# Side-chain swaps in a minibinder against a putative bacterial endonuclease

The starting design is a 65-residue minibinder with three helices, modelled against a bacterial putative restriction endonuclease domain-containing protein. Its second and third helices make most of the interface, lying against the N-terminal part of the target sequence. Structures and outcomes alike come from computation, so every effect on binding is an estimate that no experiment has checked.

Target sequence: MATAAKTRSVKFTYEDYLLFPEDGRRHEIMEGEHFVTPSPSTKHQRISLRLSTSLETFLRHNGLGQLFAAPFDVVLSDLDVVQPDILFVSAARSFIVTKKNVQGPPDLVVEIVSETTRKTDEIVKRKIYERHGVPEYWIVDPELETVKVYRMTDQGCVRAAELSRESGDALSTPLLPGLTVPLADIFE

Starting binder: MSEIERRASEYIGFELAREYVPLMYEVFEAHQKRRRRRGLPAELTEEDIEVAVAFIVAIIEVRQQ

Computed backbone of the complex, before any changes:
Amino acid sequence: MATAAKTRSVKFTYEDYLLFPEDGRRHEIMEGEHFVTPSPSTKHQRISLRLSTSLETFLRHNGLGQLFAAPFDVVLSDLDVVQPDILFVSAARSFIVTKKNVQGPPDLVVEIVSETTRKTDEIVKRKIYERHGVPEYWIVDPELETVKVYRMTDQGCVRAAELSRESGDALSTPLLPGLTVPLADIFE
Amino acid sequence: MSEIERRASEYIGFELAREYVPLMYEVFEAHQKRRRRRGLPAELTEEDIEVAVAFIVAIIEVRQQ
């Protein structure tokens, strides 16, 4: 089918995004291109729940900010509309949280990859989050039981850590001082 | 046959293009609304047709997965 050659110059916008069907699939727009994520696996769902629970439990009584989980829209620009698995918005930046979505870069974005989404999450989404100034980005790999941590610095976005369950590592971040989440707790 | 239906039929065939006529017009309405909010003329452009066709193709491709 020759549709790719004719339609690839077309950029979808947030207004187009709002017309995508409610078909149980996760629709995203990145650099004006449409992406669809398959339904998450049981393992993906379990890890998402465990990690969200650890983060929310930490956040509940300290006022540092708000946590959200997919499905939930993050509008980074008219051409970049994503639904991260988990996201955190600091109290200082709470103004980007609207009644319906987040309008701008969250302080932390977490993506839990699958075989079909690994390339998109590690290449396309990392570039988009860097371009929009997302301070910290976690890529959680259920199969390898690893977490790659990307963090914005004065020198640009860098891979600040590559953590593994096998090594007994734990997640921490300057965004959430005092947080420690052993990887064994989320991959179990 | 509308221009958007004709353009879409070049990629997906006449029968499927006709099935998506209502969605095509929703895309057009969204673009007119966006232009009015920005103070621009509301007349549809060639770009609007191209976007509507691309949107229909994207939806069809999702359904075929």
């Amino acid at each position: 089918m020759a549709t790719a050659a004719k339609t690839r110059s077309v950029k979808f916008t947030y207004e187009d995004y709002l017309l995508f069907p409610e078909d149980g699939r996760r629709h995203e727009i990145m650099e004006g291109e449409h992406f669809v994520t398959p339904s998450p696996s049981t393992k993906h769902q379990r890890i998402s729940l465990r990690l969200s629970t650890s983060l929310e439990t930490f956040l509940r009584h300290n006022g540092l900010g708000q946590l959200f989980a997919a499905p939930f829209d993050v509008v980074l620009s008219d051409l970049d509309v994503v639904q991260p698995d988990i996201l955190f918005v600091s109290a200082a930046r709470s103004f980007i949280v609207t009644k319906k979505n987040v309008q701008g870069p969250p302080d932390l974005v977490v993506e839990i990859v699958s075989e079909t989404t690994r390339k998109t999450d590690e290449i396309v989404k990392r570039k988009i989050y860097e371009r929009h100034g997302v301070p910290e980005y976690w890529i959680v790999d259920p199969e390898l039981e690893t977490v790659k941590v990307y963090r914005m610095t004065d020198q640009g976005c860098v891979r600040a850590a590559e953590l593994s369950r096998e090594s007994g590592d734990a997640l921490s971040t300057p965004l959430l001082p005092g947080l420690t989440v052993p990887l064994a707790d989320i991959f179990e | 046959m509308s221009e958007i239906e004709r353009r879409a039929s070049e990629y997906i065939g006449f029968e499927l293009a006709r099935e998506y006529v209502p969605l095509m017009y929703e895309v057009f309405e969204a673009h007119q609304k966006r232009r009015r909010r920005r103070g621009l003329p509301a007349e549809l452009t060639e770009e609007d047709i191209e976007v509507a066709v691309a949107f229909i193709v994207a939806i069809i491709e999702v359904r075929q997965q």

On binder helix 3, Phe55 sits among target Phe12, Asp16, Leu19 and Phe20. Binder Val51, Ala54, Ala58 and Ile59 extend this largely nonpolar surface, and Val62 rests against target Arg25, His27 and Val36.

On binder helix 2, Val27 meets target Leu19 and His31 hydrogen bonds to target Asp16. Binder Arg37 forms a salt bridge with target Glu15, while binder Arg34 lies against that glutamate and pairs with target Asp78. From helix 1, Tyr11 leans on target Lys6.

Each trial is built on and compared with the best design so far, which I call the template.

## Trial 1: L23K + R37K + E61N

With L23K + R37K + E61N, the design ranks about level with the template, so none of the swaps is kept. Binder Lys23 gains a hydrogen bond to the backbone of target Leu19, and Asn61 grazes target Ala2, where neither original residue has a lasting contact. Binder Lys37, however, gives up the salt bridge to target Glu15. Binder Arg34 also loses target Asp78, and Ile59 loses target Phe20. The gains and losses may simply cancel.

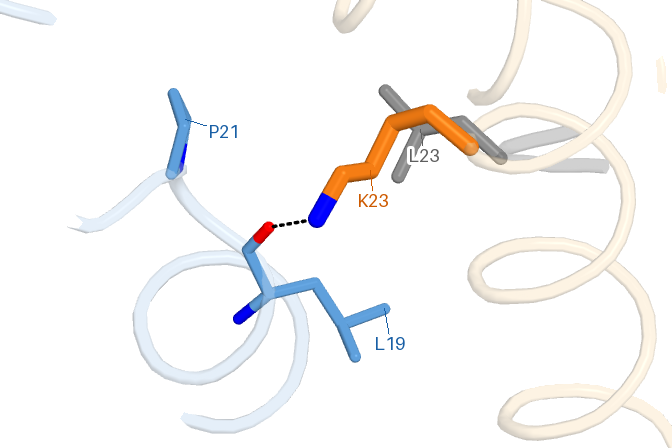
L23K beside target Leu19 and Pro21, with the old side chain in gray, the new one in orange and target residues in blue. Only one of the repeated predictions is pictured each time, with dashes for its possible hydrogen bonds; the text follows the consensus of the predictions, so the two can differ.

## Trial 2: V51I

V51I leaves the ranking essentially unchanged, and the template keeps its valine. Either side chain lies against target Val10 from helix 3. The site seems to have room for an extra carbon but little use for it.

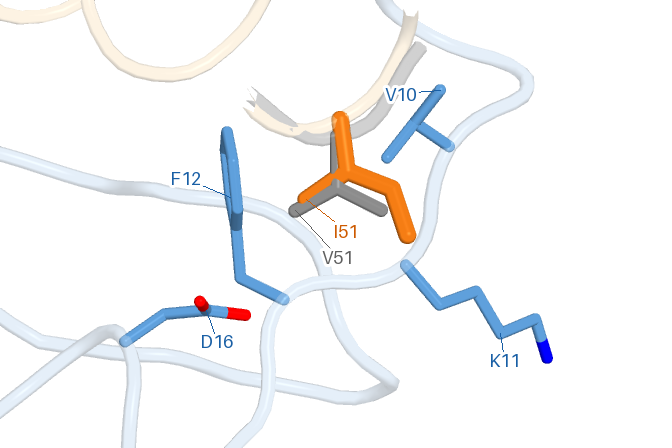
V51I with target Val10, Lys11, Phe12 and Asp16.

## Trial 3: I12V + E26K + I59V

The combination I12V + E26K + I59V ranks better and becomes the template. On binder helix 2, Lys26 settles against target Leu19, which glutamate only brushes. Binder Val59 keeps isoleucine's contacts with target Phe20 and Pro21, while Val12 drops a faint contact with target Met1.

Lysine's long hydrocarbon stem can cover a leucine, and its charge may suit a target helix carrying Glu15 and Asp16. That is plausible, but the credit belongs to the swaps as a group.

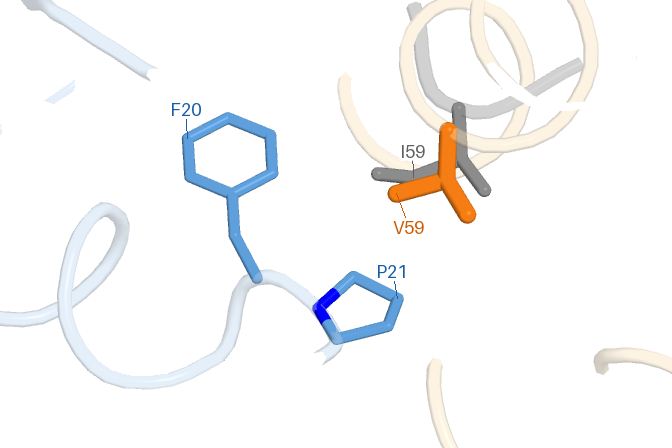
I59V next to target Phe20 and Pro21.

## Trial 4: A30V

A30V scores above the template and is carried forward. Alanine at this helix 2 position hardly reaches target Glu15 and Leu19, whereas valine packs against both, so the added methyl groups probably fill a small gap. Elsewhere, binder Tyr11 picks up target Ala5, and binder Arg34 loses contact with target Thr13.

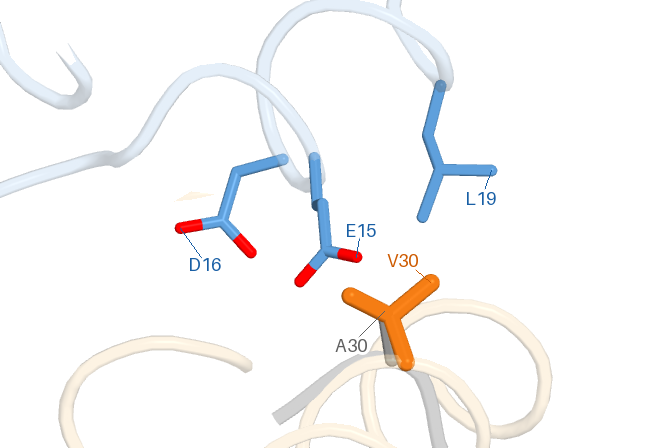
A30V with target Glu15, Asp16 and Leu19.

## Trial 5: M24G

M24G ranks far better, making this the new template. Neither methionine nor glycine at this helix 2 position has a stable contact with the target, so direct contacts do not explain the gain. Farther along the helix, binder Arg34 acquires a salt bridge to target Glu15. Removing the side chain may let the helix settle differently, although glycine usually costs a helix some stability.

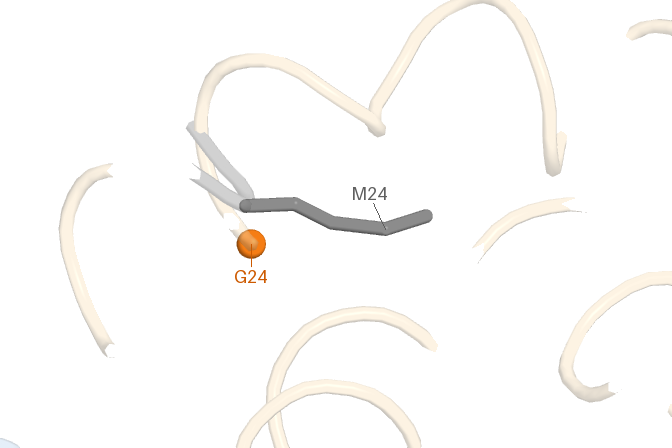
M24G, with no target residue near enough to be drawn.

## Trial 6: Y11D

Y11D scores below the template and is dropped. In the template, binder Tyr11 lies against target Ala4 and hydrogen bonds to target Arg8. Aspartate holds neither contact, probably because it is too short to reach this loop from helix 1.

Helix 2 changes too. Binder Val30 loses target Leu19, and Arg34 trades its salt bridge with target Glu15 for one with target Asp78, though His31 gains packing against target Asp16.

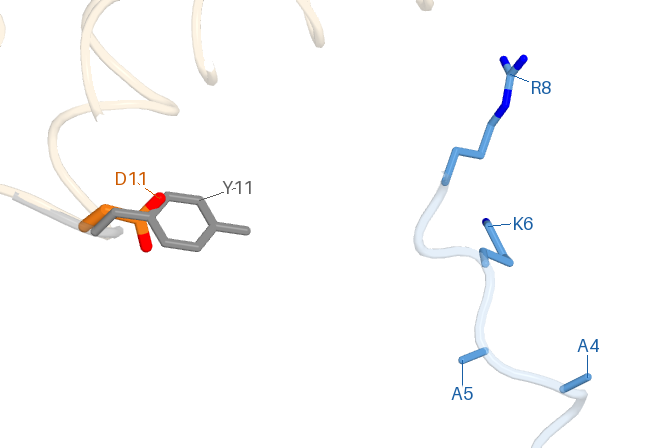
Y11D alongside target Ala4, Ala5, Lys6 and Arg8.

## Trial 7: G24M + K26R + V59I

Together, G24M + K26R + V59I rank far worse, and the template stands. The contacts offer little explanation: binder residue 26 still meets target Leu19, residue 59 still meets target Phe20 and Pro21, and residue 24 stays off the interface. Restoring methionine is the leading suspect, since it undoes the swap isolated in trial 5, but the other swaps could contribute.

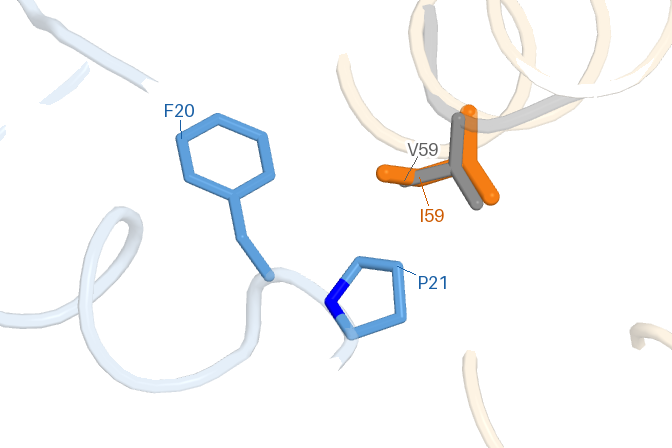
V59I beside target Phe20 and Pro21.

## Trial 8: R34I

The swap R34I scores far below the template and is not kept. Isoleucine still touches target Glu15 but cannot replace arginine's salt bridge, and the binder shifts on the target. This suggests that the charge pair helps position helix 2 in a way that nonpolar contact cannot.

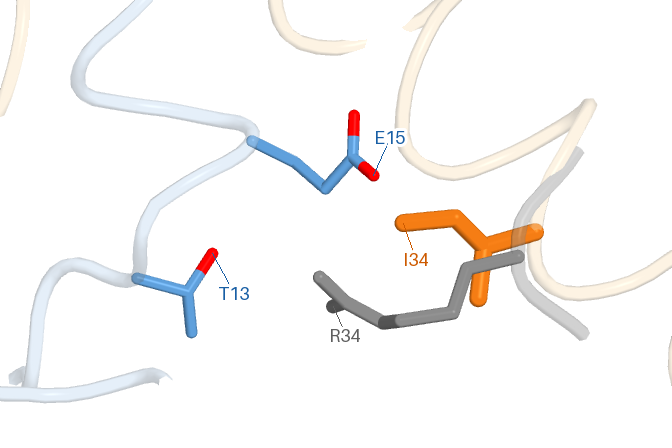
R34I with target Thr13 and Glu15.

## Trial 9: E10I + L23V + Q65M

E10I + L23V + Q65M ranks far worse, so all are discarded. At the binder's C terminus, Met65 turns a glancing contact with target Arg25 into a backbone hydrogen bond and also reaches target Val36. Binder Arg34 adds a contact with target Thr13. Meanwhile, binder Val23 loses leucine's light touch on target Leu19, and position 10 remains away from the target.

The added contacts make this result hard to read. One possible cost is that isoleucine and valine, both branched at the beta carbon, suit helices less well than the residues they replace.

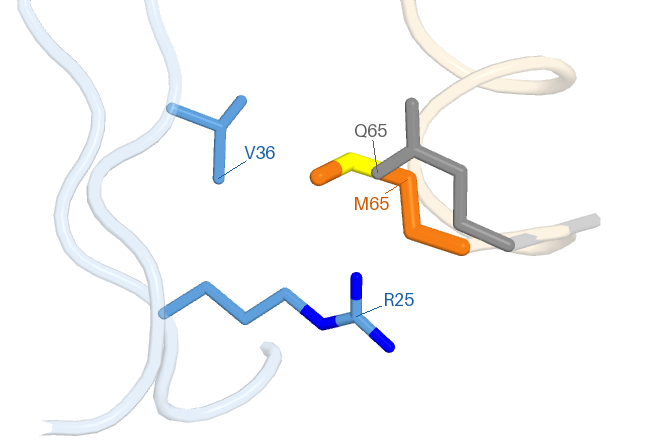
Q65M near target Arg25 and Val36.

## Trial 10: V21A + L40E + V62A

The design with V21A + L40E + V62A ranks worse and is set aside. Binder positions 21 and 40 have no persistent target contact before or after. Binder Ala62 retains the backbone hydrogen bond to target Arg25 and the contact with target Val36, but loses valine's packing on target Arg25 and His27.

That thinner coverage may explain the drop, even though binder Ala58 gains target His34. Effects of the other swaps on the binder's own fold cannot be excluded.

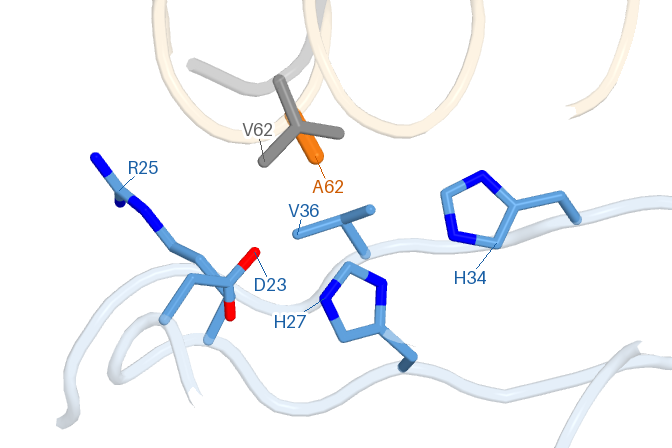
V62A among target Asp23, Arg25, His27, His34 and Val36.

## Trial 11: V51K + V62K + Q65W

V51K + V62K + Q65W scores far below the template, which stays as it is. Binder Lys51 keeps valine's contacts with target Val10 and Phe12, adding a salt bridge to target Asp16 and a hydrogen bond to the backbone of target Lys11. Binder Lys62 trades packing on target Arg25 and His27 for contacts with target His34. Binder Trp65 reaches target Val36 and makes a backbone hydrogen bond to target Arg25, which glutamine only skims.

A busier interface is evidently no guarantee of better predicted binding. Partly burying lysines at valine sites may cost more in lost hydration than the new bonds repay, although no swap is isolated here.

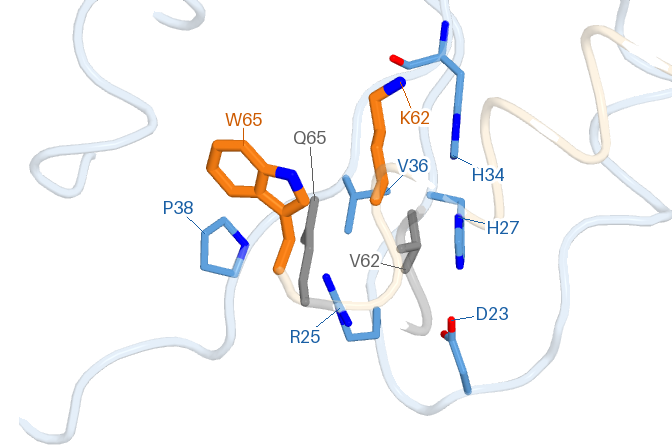
V62K + Q65W with target Asp23, Arg25, His27, His34, Val36 and Pro38.

## Trial 12: E10Q

E10Q scores about the same as the template and is not adopted. Binder Glu10 has no regular partner on the target, and glutamine merely brushes target Ala2. Binder Arg34 adds some packing against target Glu15. The negative charge at this helix 1 position appears dispensable.

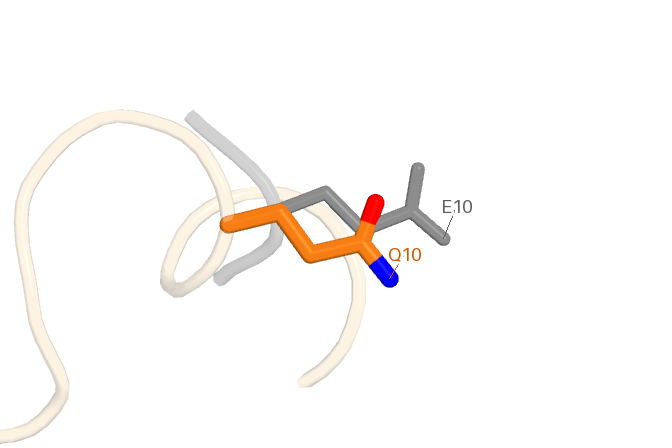
E10Q, with no target residue close enough to appear.

## Trial 13: F55V

With F55V, the design ranks far worse, so phenylalanine stays. Its ring spans target Phe12, Asp16, Leu19 and Phe20, while valine reaches only the phenylalanines. The losses spread along helix 3, as binder Val51 parts from target Phe12 and binder Val62 from target Val36. The large aromatic side chain probably both fills this hydrophobic patch and seats the helix.

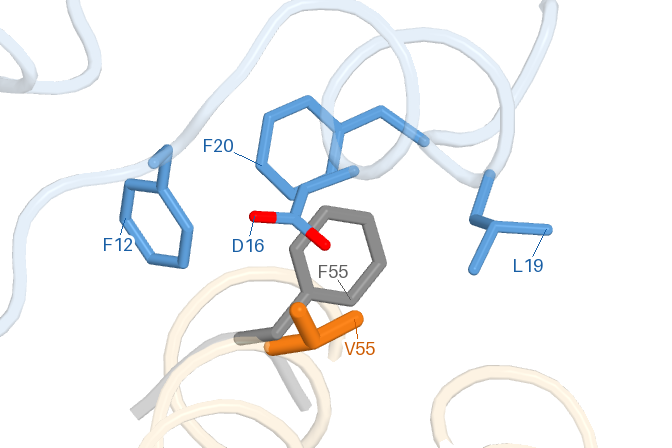
F55V facing target Phe12, Asp16, Leu19 and Phe20.

## Trial 14: K26I

K26I scores far below the template and is rejected. Both side chains contact target Leu19, but with isoleucine present, binder Val30 no longer does. New contacts from binder Tyr11, His31 and Arg34 to target Lys6, Asp16 and Asp78, respectively, do not compensate. A branched side chain may disturb how helix 2 fits around the leucine, and losing a positive charge near an acidic surface may also matter.

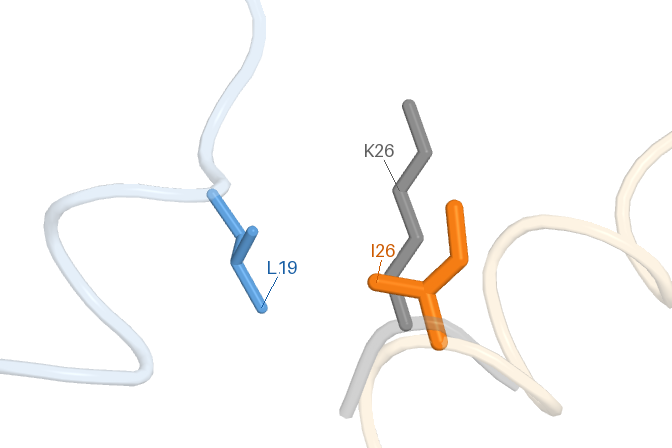
K26I against target Leu19.

## Trial 15: L23K

On its own, L23K ranks worse, and the template retains leucine. The light contact with target Leu19 disappears, and binder Phe55 loses target Asp16. Lysine does not recover the backbone hydrogen bond it makes in trial 1, which suggests that the bond depends on the surrounding sequence.

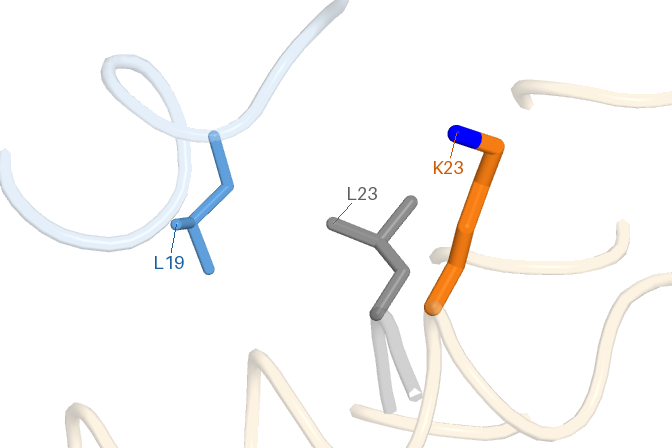
L23K near target Leu19.

## Trial 16: V30R

V30R ranks far worse and is not carried forward. Arginine still contacts target Leu19, but replaces valine's packing on target Glu15 with a hydrogen bond to its backbone. Binder His31 gains packing on target Asp16.

Despite the nearby acids, the new arginine forms no salt bridge. Taken with trial 4, this points to a compact nonpolar site that alanine underfills and a long, charged side chain fits poorly.

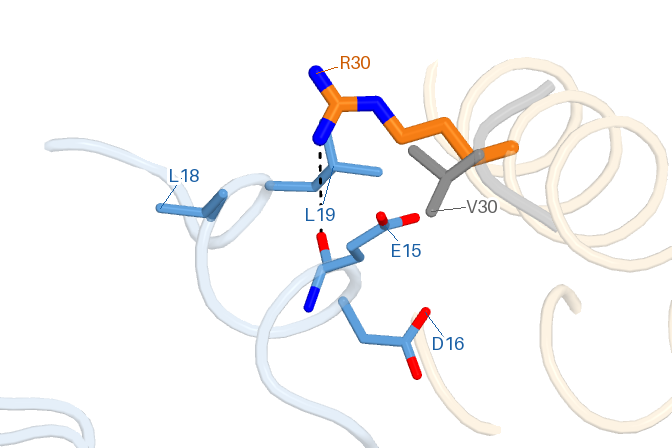
V30R with target Glu15, Asp16, Leu18 and Leu19.

## Trial 17: E10G

E10G scores below the template, so glutamate remains. Glycine gains only a faint contact with target Met1, while binder Arg34 switches its salt bridge from target Glu15 to Asp78 and binder His31 gains packing on target Asp16. Since glutamine is tolerated here, a looser helix 1 is a likelier cause than the missing charge.

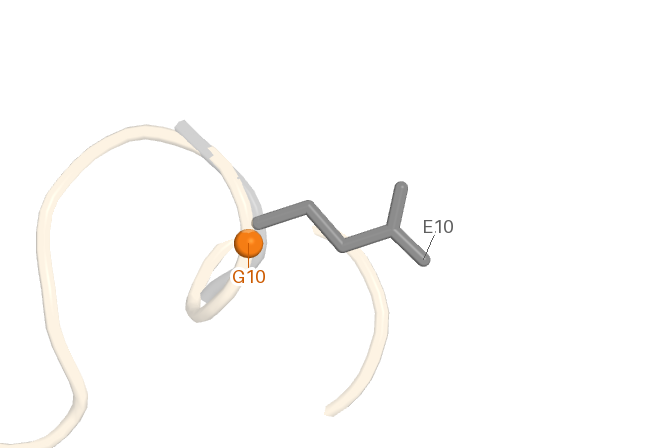
E10G, with no target residue within drawing range.

## The final design and what the target wants

The best design is the template from trial 5, which carries I12V + M24G + E26K + A30V + I59V. It ranks far better than the start, and its interface is predicted with confidence.

Final binder: MSEIERRASEYVGFELAREYVPLGYKVFEVHQKRRRRRGLPAELTEEDIEVAVAFIVAVIEVRQQ

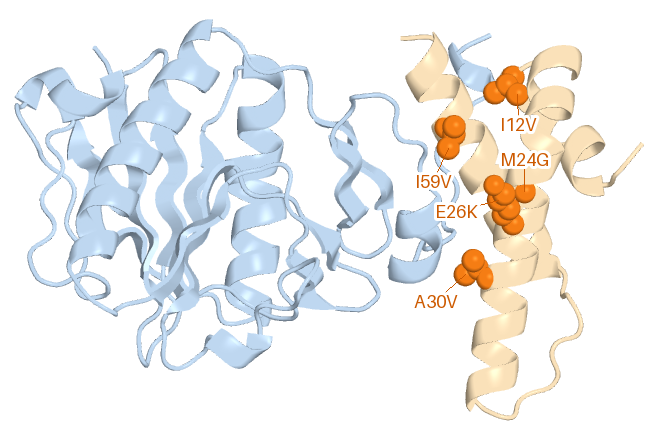
The final complex, with the target in pale blue, the binder in pale orange and side chains that differ from the start as orange spheres.

The predictions favor a nonpolar face on binder helix 3, centered on a large aromatic residue at position 55 that covers target Phe12, Leu19 and Phe20. Compact side chains surround it: binder Val51 and Ala54 on target Val10 and Phe12, binder Val59 on target Phe20 and Pro21, and binder Val62 on target Arg25, His27 and Val36. Isoleucine is also tolerated at position 51.

On helix 2, they favor binder Lys26, Val27 and Val30 around target Leu19, followed by polar partners for the target's acids. Binder His31 hydrogen bonds to target Asp16, and binder Arg34 and Arg37 pair with target Glu15. On helix 1, Tyr11 holds the target's N-terminal loop. Glycine is strongly preferred to methionine at binder position 24, apparently for indirect reasons, but that benefit does not extend to position 10.

For predicted binding, the binder swaps to avoid are shrinking Phe55 to valine, replacing Lys26 or Arg34 with isoleucine, shortening Tyr11 to aspartate, and putting long, charged side chains at positions 23 or 30. Lysines at 51 and 62 and alanine at 62 are also suspect, though that evidence comes only from combined swaps.